Engineer: A phenylalanine juts from a helix of our target, a site-specific integrase from Brevibacillus, right beside an arginine. The binder is a nanobody, numbered sequentially along its chain rather than by an antibody scheme.

Target: MNPIAEFEQYLVENGTAPKTIESYVGDVKGFCVYLEGMGVEQPTDLKRFYVSSYKSHLTENKYAVATINKKINSLQAFNCS

Starting binder: QVQLQESGGGLVQAGGSLRLSCTASGRTDILGSNGWFRQAPGKDREFVAAISWRTGRTDNAGSVKGRFTISRDNAKNTVYLQMNSLKPEDTAVYYCAADRITASGKLFDEFYWGQGTQVTVSS

Predicted structure:
């Protein structure tokens, strides 16, 4: 029942390269750490609000646009798994 | 097009209360949820609370849990943020946001944003 483990399994089953799996899973974990720091218990059906909050956070902390886009794409892949 | 109009901000002493309102106009039939963010001087914009129009589900950031309550009045296309037990660290510009009804799978739809309303909590 671990959603991150399920996502990792999904990526394995779809033939995703190991380095790419590590990158996607790491990005998802980073988002989870962000939510924990905000005190969010469960994202529920409001997860776009939380993703938008995270994107703004990354921008404010001067992450490069390419890095931000890559992290958000990982979250989109997680959402679809 | 959707426009969001915030109101209810102001100056209040610590321990006091304020209620913020956010009224949506225009194509409100496309909205699925509303929320509030805030931005204090020198800090990142942070999530405060959100509510689903369909289900009435809510969530609050941990820093405001138990003190702030988000609610809605669907007949008025209005979302409220009741802020109790205010602290100086709650001082910020509060922004209303609204999200579109989304088919499953999309995370990145652009929010509609209000102009912001200042809340100042004095010690």
């Amino acid at each position: 029942m671990n959603p991150i483990a399920e996502f990792e399994q999904y990526l394995v089953e779809n033939g995703t390269a190991p380095k790419t799996i590590e990158s996607y899973v790491g990005d998802v974990k980073g988002f989870c750490v962000y939510l924990e720091g905000m005190g969010v218990e469960q994202p529920t059906d409001l997860k776009r609000f939380y993703v938008s909050s995270y994107k703004s956070h990354l921008t404010e902390n001067k992450y490069a646009v390419a890095t931000i886009n890559k992290k958000i794409n990982s979250l989109q892949a997680f959402n679809c798994s | 097009q959707v426009q969001l109009q915030e109101s209810g901000g102001g100056l209040v002493q610590a321990g006091g209360s304020l209620r913020l309102s956010c009224t949506a106009s225009g194509r409100t039939d496309i909205l699925g949820s509303n929320g509030w963010f805030r931005q204090a001087p020198g800090k990142d914009r942070e999530f405060v609370a959100a509510i689903s129009w369909r289900t009435g589900r809510t969530d609050n950031a941990g820093s405001v849990k138990g003190r702030f309550t988000i609610s809605r009045d669907n007949a008025k296309n209005t979302v409220y943020l009741q802020m109790n037990s205010l602290k100086p660290e709650d001082t910020a510009v509060y922004y209303c946001a609204a999200d579109r009804i989304t088919a499953s799978g999309k995370l990145f739809d652009e929010f509609y944003w209000g102009q912001g309303t200042q809340v100042t909590v004095s010690s």

Analyst: Every structure here is computed, and every effect on binding is a judgment from the modelled interface, never a measurement. That phenylalanine is the target's F49, surrounded by the binder's F37, F47, A50, D99 and F111. Further along CDR3, L107 and F108 lie against the target's V51 and Q76.

Engineer: Is G35S+D59G+D99Y+F108H expected to enhance or reduce affinity?

Analyst: It is expected to reduce it, and no reliable pose emerges. The substitutions remove D59's hydrogen bond to the target's Y50, D99's salt bridge to its R48, and F108's large hydrophobic ring. Any could matter. The starting design remains the template, the best so far and the base for each variant.

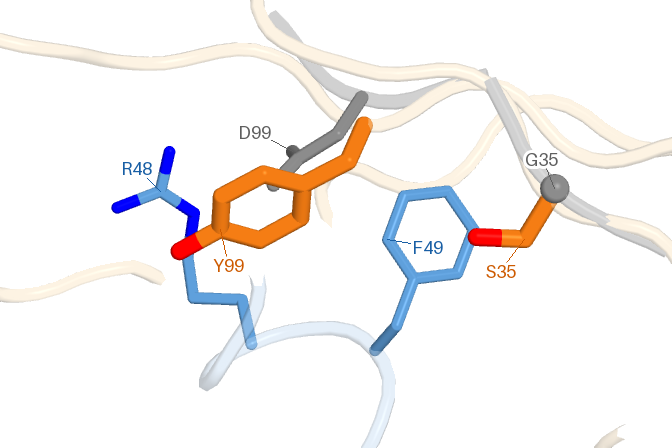
D99Y and G35S are overlaid on the earlier pose near R48 and F49, with old side chains gray, new ones orange and target residues blue. These views use one predicted model apiece and draw its polar contacts as dashes; the description keeps to bonds found in a majority of the models.

Engineer: How does G35N+A97Y look for binding?

Analyst: Poor; predicted binding deteriorates, and the placement becomes uncertain. G35 in CDR1 and A97 in CDR3 are tiny and only graze the target's F49. Larger side chains may crowd the space that ring occupies.

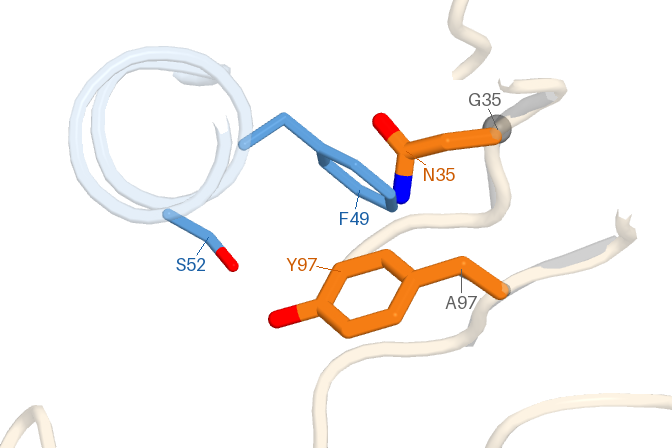
A97Y and G35N are overlaid on the earlier pose near the target's F49 and S52.

Engineer: Is G35L+A50L+T102Q+L107Q predicted to be the better binder?

Analyst: No, it is predicted worse, with no dependable pose. Positions 35 and 50 gain bulk beside the target's F49, while T102 only brushes its R48. Polar glutamine may also be a poor replacement for L107 against the target's greasy V51 and L75.

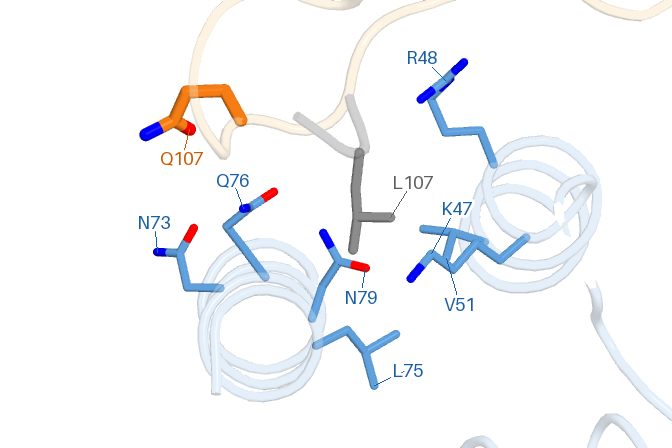
L107Q is overlaid on the earlier pose among the target's K47, V51, L75, Q76 and N79.

Engineer: Would A50Y+D99W help or hurt the interaction?

Analyst: Hurt, the prediction says, and it cannot place the binder confidently. A50 in CDR2 rests on the target's L46 and F49, and D99 on its R48 and F49. Two big rings may simply not fit there.

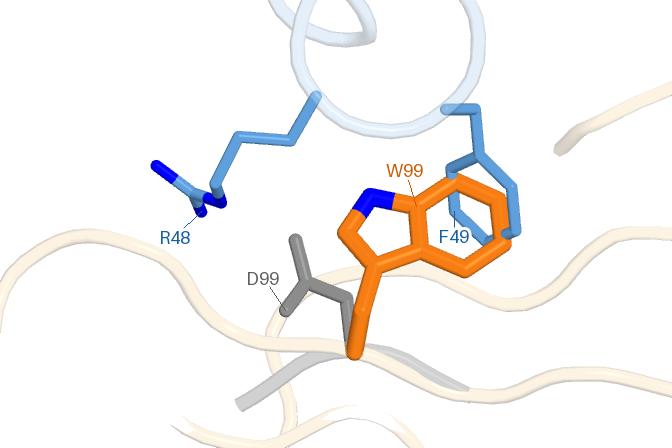
D99W is overlaid on the earlier pose beside the target's R48 and F49.

Engineer: True or false: L107Y+F108T makes a weaker binder.

Analyst: False; predicted binding barely shifts, so the template stays. T108 gives up the phenylalanine's contacts with the target's V51, I72 and Q76, but Y107 now covers them and hydrogen-bonds to N79. One ring seems to stand in for another, although the binder's G105 loses its backbone bond to Q76.

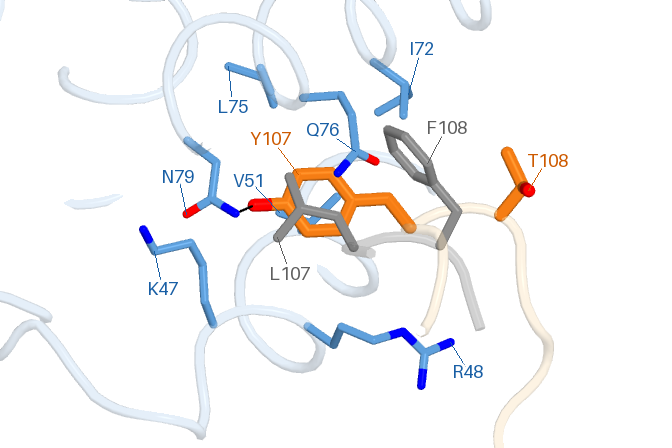
L107Y and F108T are shown with the target's V51, I72, Q76 and N79.

Engineer: Is G35R+D99E+G105P+F108L a gain-of-affinity combination?

Analyst: No, predicted affinity falls, and the pose is unresolved. Glutamate keeps the charge facing the target's R48, but arginine adds bulk near F49 and leucine shrinks the contact available to I72. Proline could also distort the backbone where G105 bonds to Q76. These effects cannot be separated.

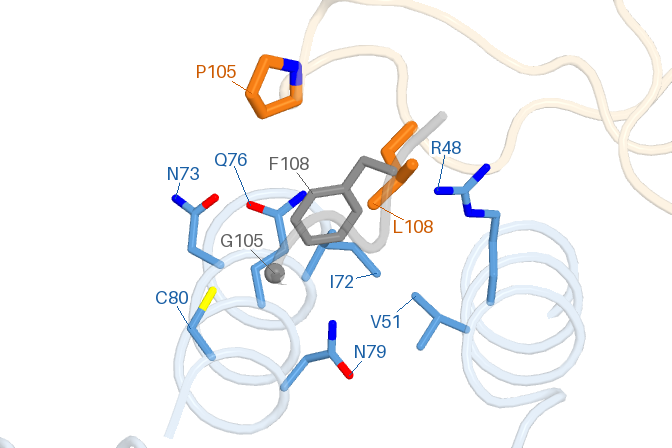
F108L and G105P are shown near the target's V51, I72 and Q76.

Engineer: Should we expect D99L+K106W to enhance or reduce affinity?

Analyst: Enhance it, by a large predicted margin, making this the new template. L99 forfeits the salt bridge but still lies against the target's R48 and F49. K106 offered a backbone bond to R48, whereas W106 spreads across R48, V51, L75, Q76 and N79 and bonds to Q76 through its backbone.

The pose shifts: the binder's L107 moves toward the target's N69 and I72, and its R45 pairs with the target's E60. Covering nonpolar surface plausibly outweighs the lost ion pair, though neither substitution is tested alone.

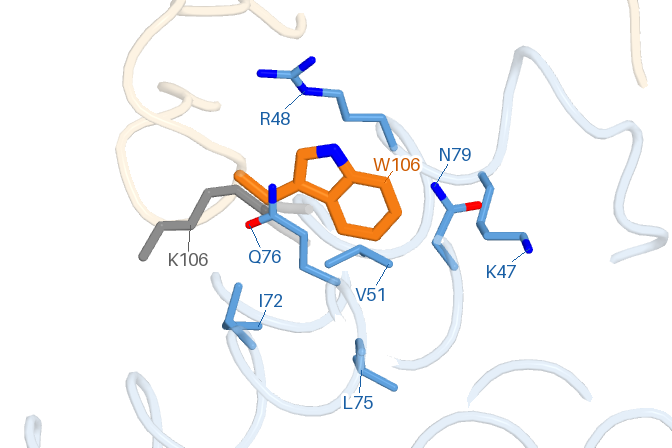
K106W is shown among the target's R48, V51, L75, Q76 and N79, with the old binder laid onto the new pose.

Engineer: How does T58S+D59G look?

Analyst: Poor; computed binding worsens. Position 58 of CDR2 is marginal before and after, but glycine loses D59's packing and hydrogen bond with the target's Y50. The binder shifts, and its F37 leaves the target's M38 and S53. The aspartate may help hold this edge in register.

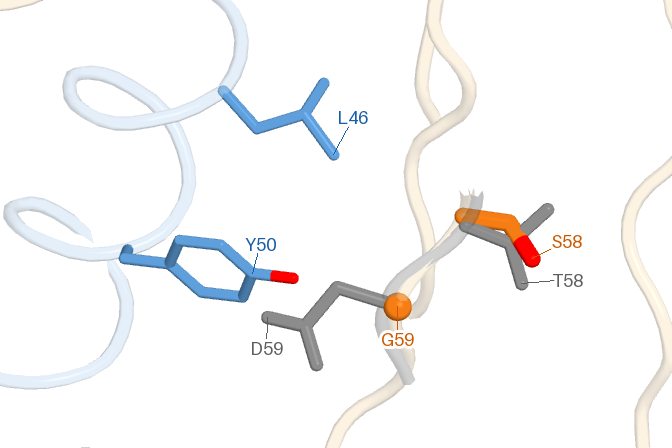
D59G and T58S are shown near the target's L46 and Y50, with the old binder laid onto the new pose.

Engineer: Is S33Y+L99Y+L107I+F111V predicted to bind better?

Analyst: No, worse. I107 keeps leucine's contacts, and Y33 extends from the target's F49 to its L46 and R48. Y99 leaves R48 for the target's F49, S52 and S53, the surface F111 covered, while V111 reaches only S56. Tyrosine apparently does not make up for the displaced contacts.

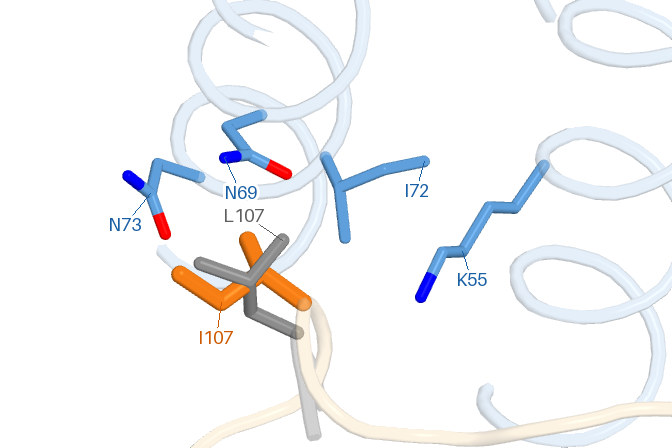
L107I is shown beside the target's K55, N69 and I72.

Engineer: Would D59Y+G105E+W106H+F111Q help or hurt?

Analyst: Hurt badly, as modelled, leaving no trustworthy pose. G105 has little contact, but W106 and F111 are broad hydrophobic supports that become smaller and more polar. The aspartate bonding to the target's Y50 goes too, so several anchors are probably disturbed together.

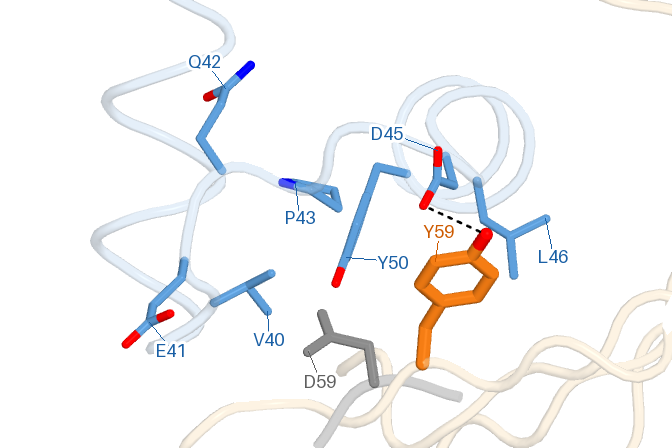
D59Y is shown near the target's Q42, L46 and Y50.

Engineer: True or false: S52D+G105Y weakens binding.

Analyst: False, it is predicted to bind more strongly and becomes the template. Direct contacts do not explain why: the binder's D52 loosens its touch on the target's L46, and Y105 skims R48 and Q76 just as glycine did.

Nearby, the binder's A103 takes over T102's backbone bond to R48, while S104 and D109 gain backbone bonds to the target's Q76 and K55. CDR3 may be settling into a better shape.

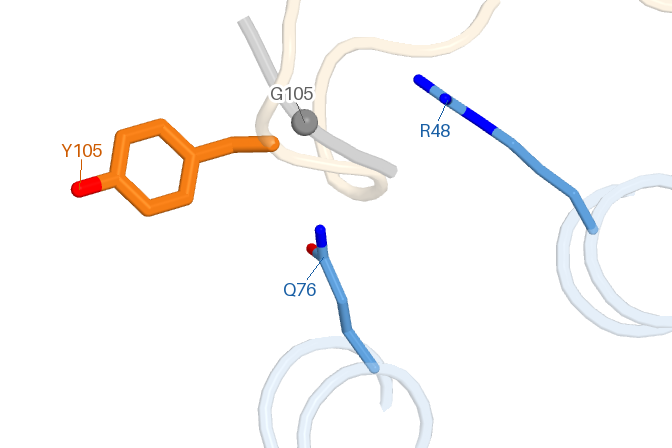
G105Y is shown beside the target's R48 and Q76.

Engineer: Does I101D+W106D gain affinity?

Analyst: No, it lowers predicted affinity. D101 trades packing for a salt bridge with the target's R48, but D106 gives up tryptophan's coverage of V51, Q76 and N79. The binder's F37 and F47 also lose contacts with the target's M38. A new ion pair seems insufficient payment for that much surface.

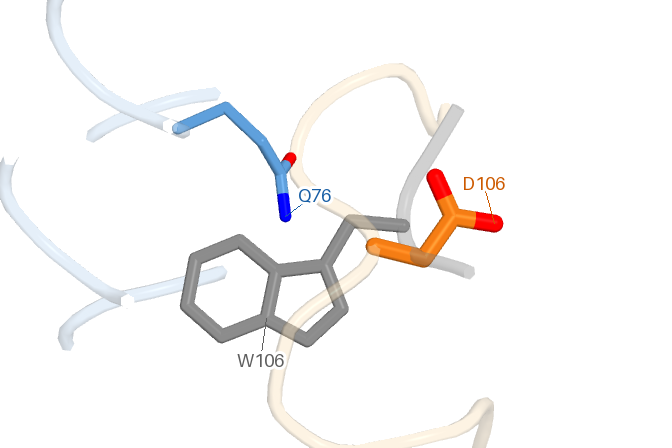
W106D is shown near the target's Q76, with the old binder laid onto the new pose.

Engineer: Is S33G+N34M+R57F+A103R expected to be enhancing or reducing?

Analyst: Expected to be enhancing, so it becomes the template. F57 still leans on the target's D45, without arginine's salt bridge. G33 retreats from the target's F49, M34 stays peripheral, and R103 keeps the backbone bond to R48. These contacts offer no clear reason for the gain.

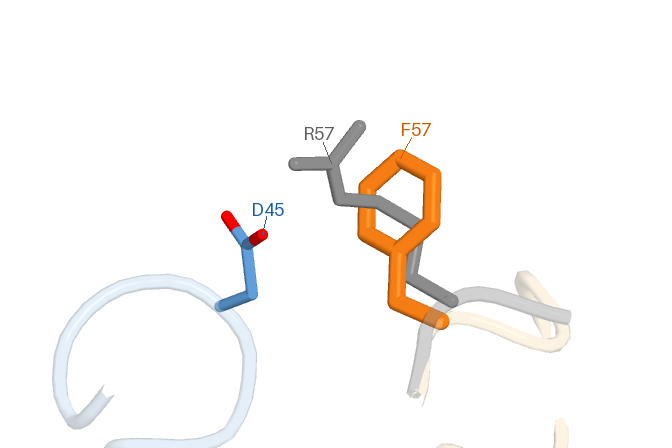
R57F is shown against the target's D45.

Engineer: How does L99I+Y105F+D109F+F111L look for binding?

Analyst: Very poor; predicted binding drops sharply, with no convincing pose. The changes at 99 and 105 look conservative, although isoleucine branches closer to the backbone. D109F removes a salt bridge to the target's R48, and F111L removes the ring spanning its F49, S52, S53 and S56. Hydrophobicity alone appears not to be enough.

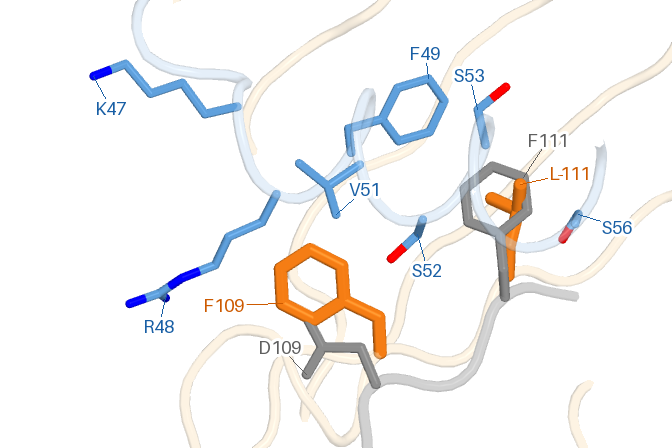
F111L and D109F are shown near the target's R48, F49, S52, S53 and S56.

Engineer: Is G33A+W106Y+L107F+F111D predicted to be the better binder?

Analyst: No, it is predicted far worse, and its position is uncertain. Alanine adds little near the target's F49, but aspartate puts a charge where F111 meets that ring. Position 106 shrinks over the target's V51, while 107 grows against I72. The charge is a plausible culprit, but is not isolated.

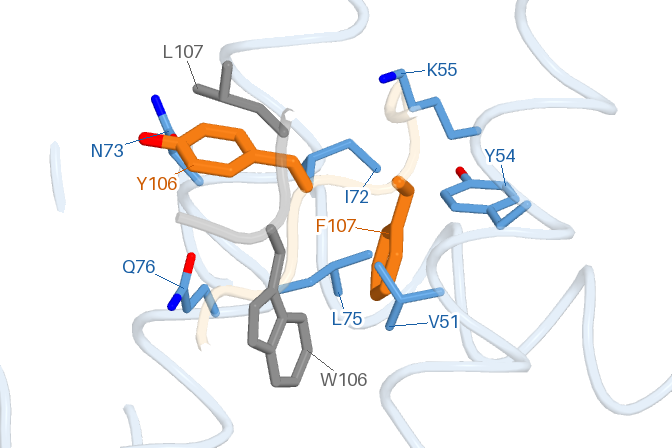
L107F and W106Y are overlaid on the earlier pose near the target's V51, K55, I72 and Q76.

Engineer: Would F57W+D59G help or hurt?

Analyst: It is predicted to hurt greatly, with no credible pose. Tryptophan enlarges the ring beside the target's D45, and glycine erases D59's hydrogen bonds to the target's Y50 and Q42 backbone. Every variant replacing D59 fares worse, though always alongside other substitutions.

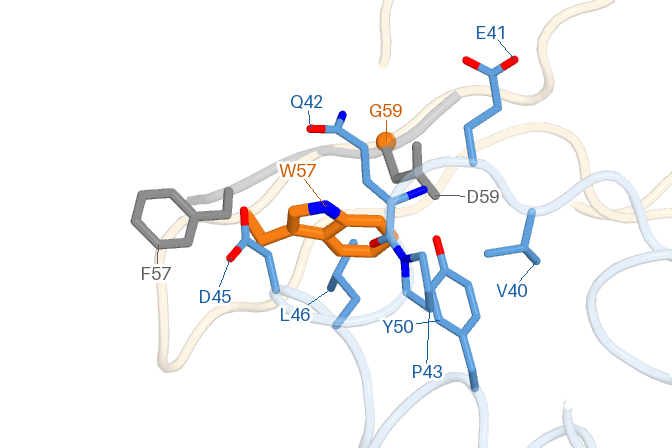
F57W and D59G are overlaid on the earlier pose near the target's Q42, D45 and Y50.

Engineer: Which design comes out best overall?

Analyst: The one carrying D99L+K106W, S52D+G105Y and S33G+N34M+R57F+A103R. Its modelled interface is confident, and it is predicted to bind far better than the start.

Final binder: QVQLQESGGGLVQAGGSLRLSCTASGRTDILGGMGWFRQAPGKDREFVAAIDWRTGFTDNAGSVKGRFTISRDNAKNTVYLQMNSLKPEDTAVYYCAALRITRSYWLFDEFYWGQGTQVTVSS

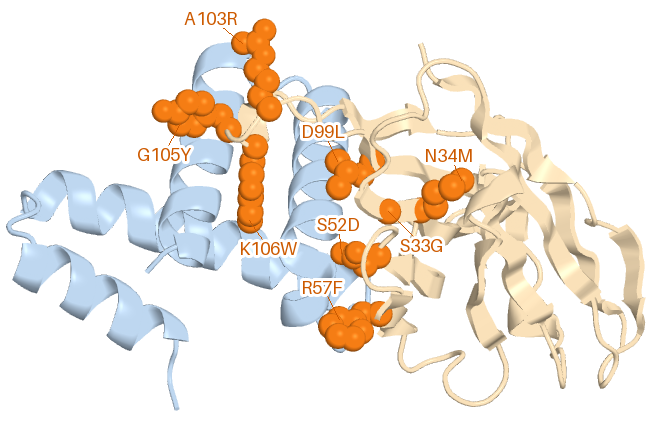
The final complex shows the target in pale blue and the binder in pale orange, with side chains that differ from the start as orange spheres.

Engineer: What does this target want from a binder?

Analyst: The predictions favor enclosing the target's F49 with the binder's F37, L99 and F111, with small residues at 35, 50 and 97. They favor tryptophan at 106 across the target's R48, V51, Q76 and N79, and leucine at 107 against its I72.

Around that core, the favored design has F47 on the target's M38 and Y50, D59 bonding to Y50 and Q42, and D109 pairing with R48. The binder's R45 and K65 meet the target's E60 and E41.

Since substitutions come in groups, the warnings are inferences: avoid crowding F49, replacing D59, shrinking or charging 106 and 111, or sacrificing broad packing for a salt bridge.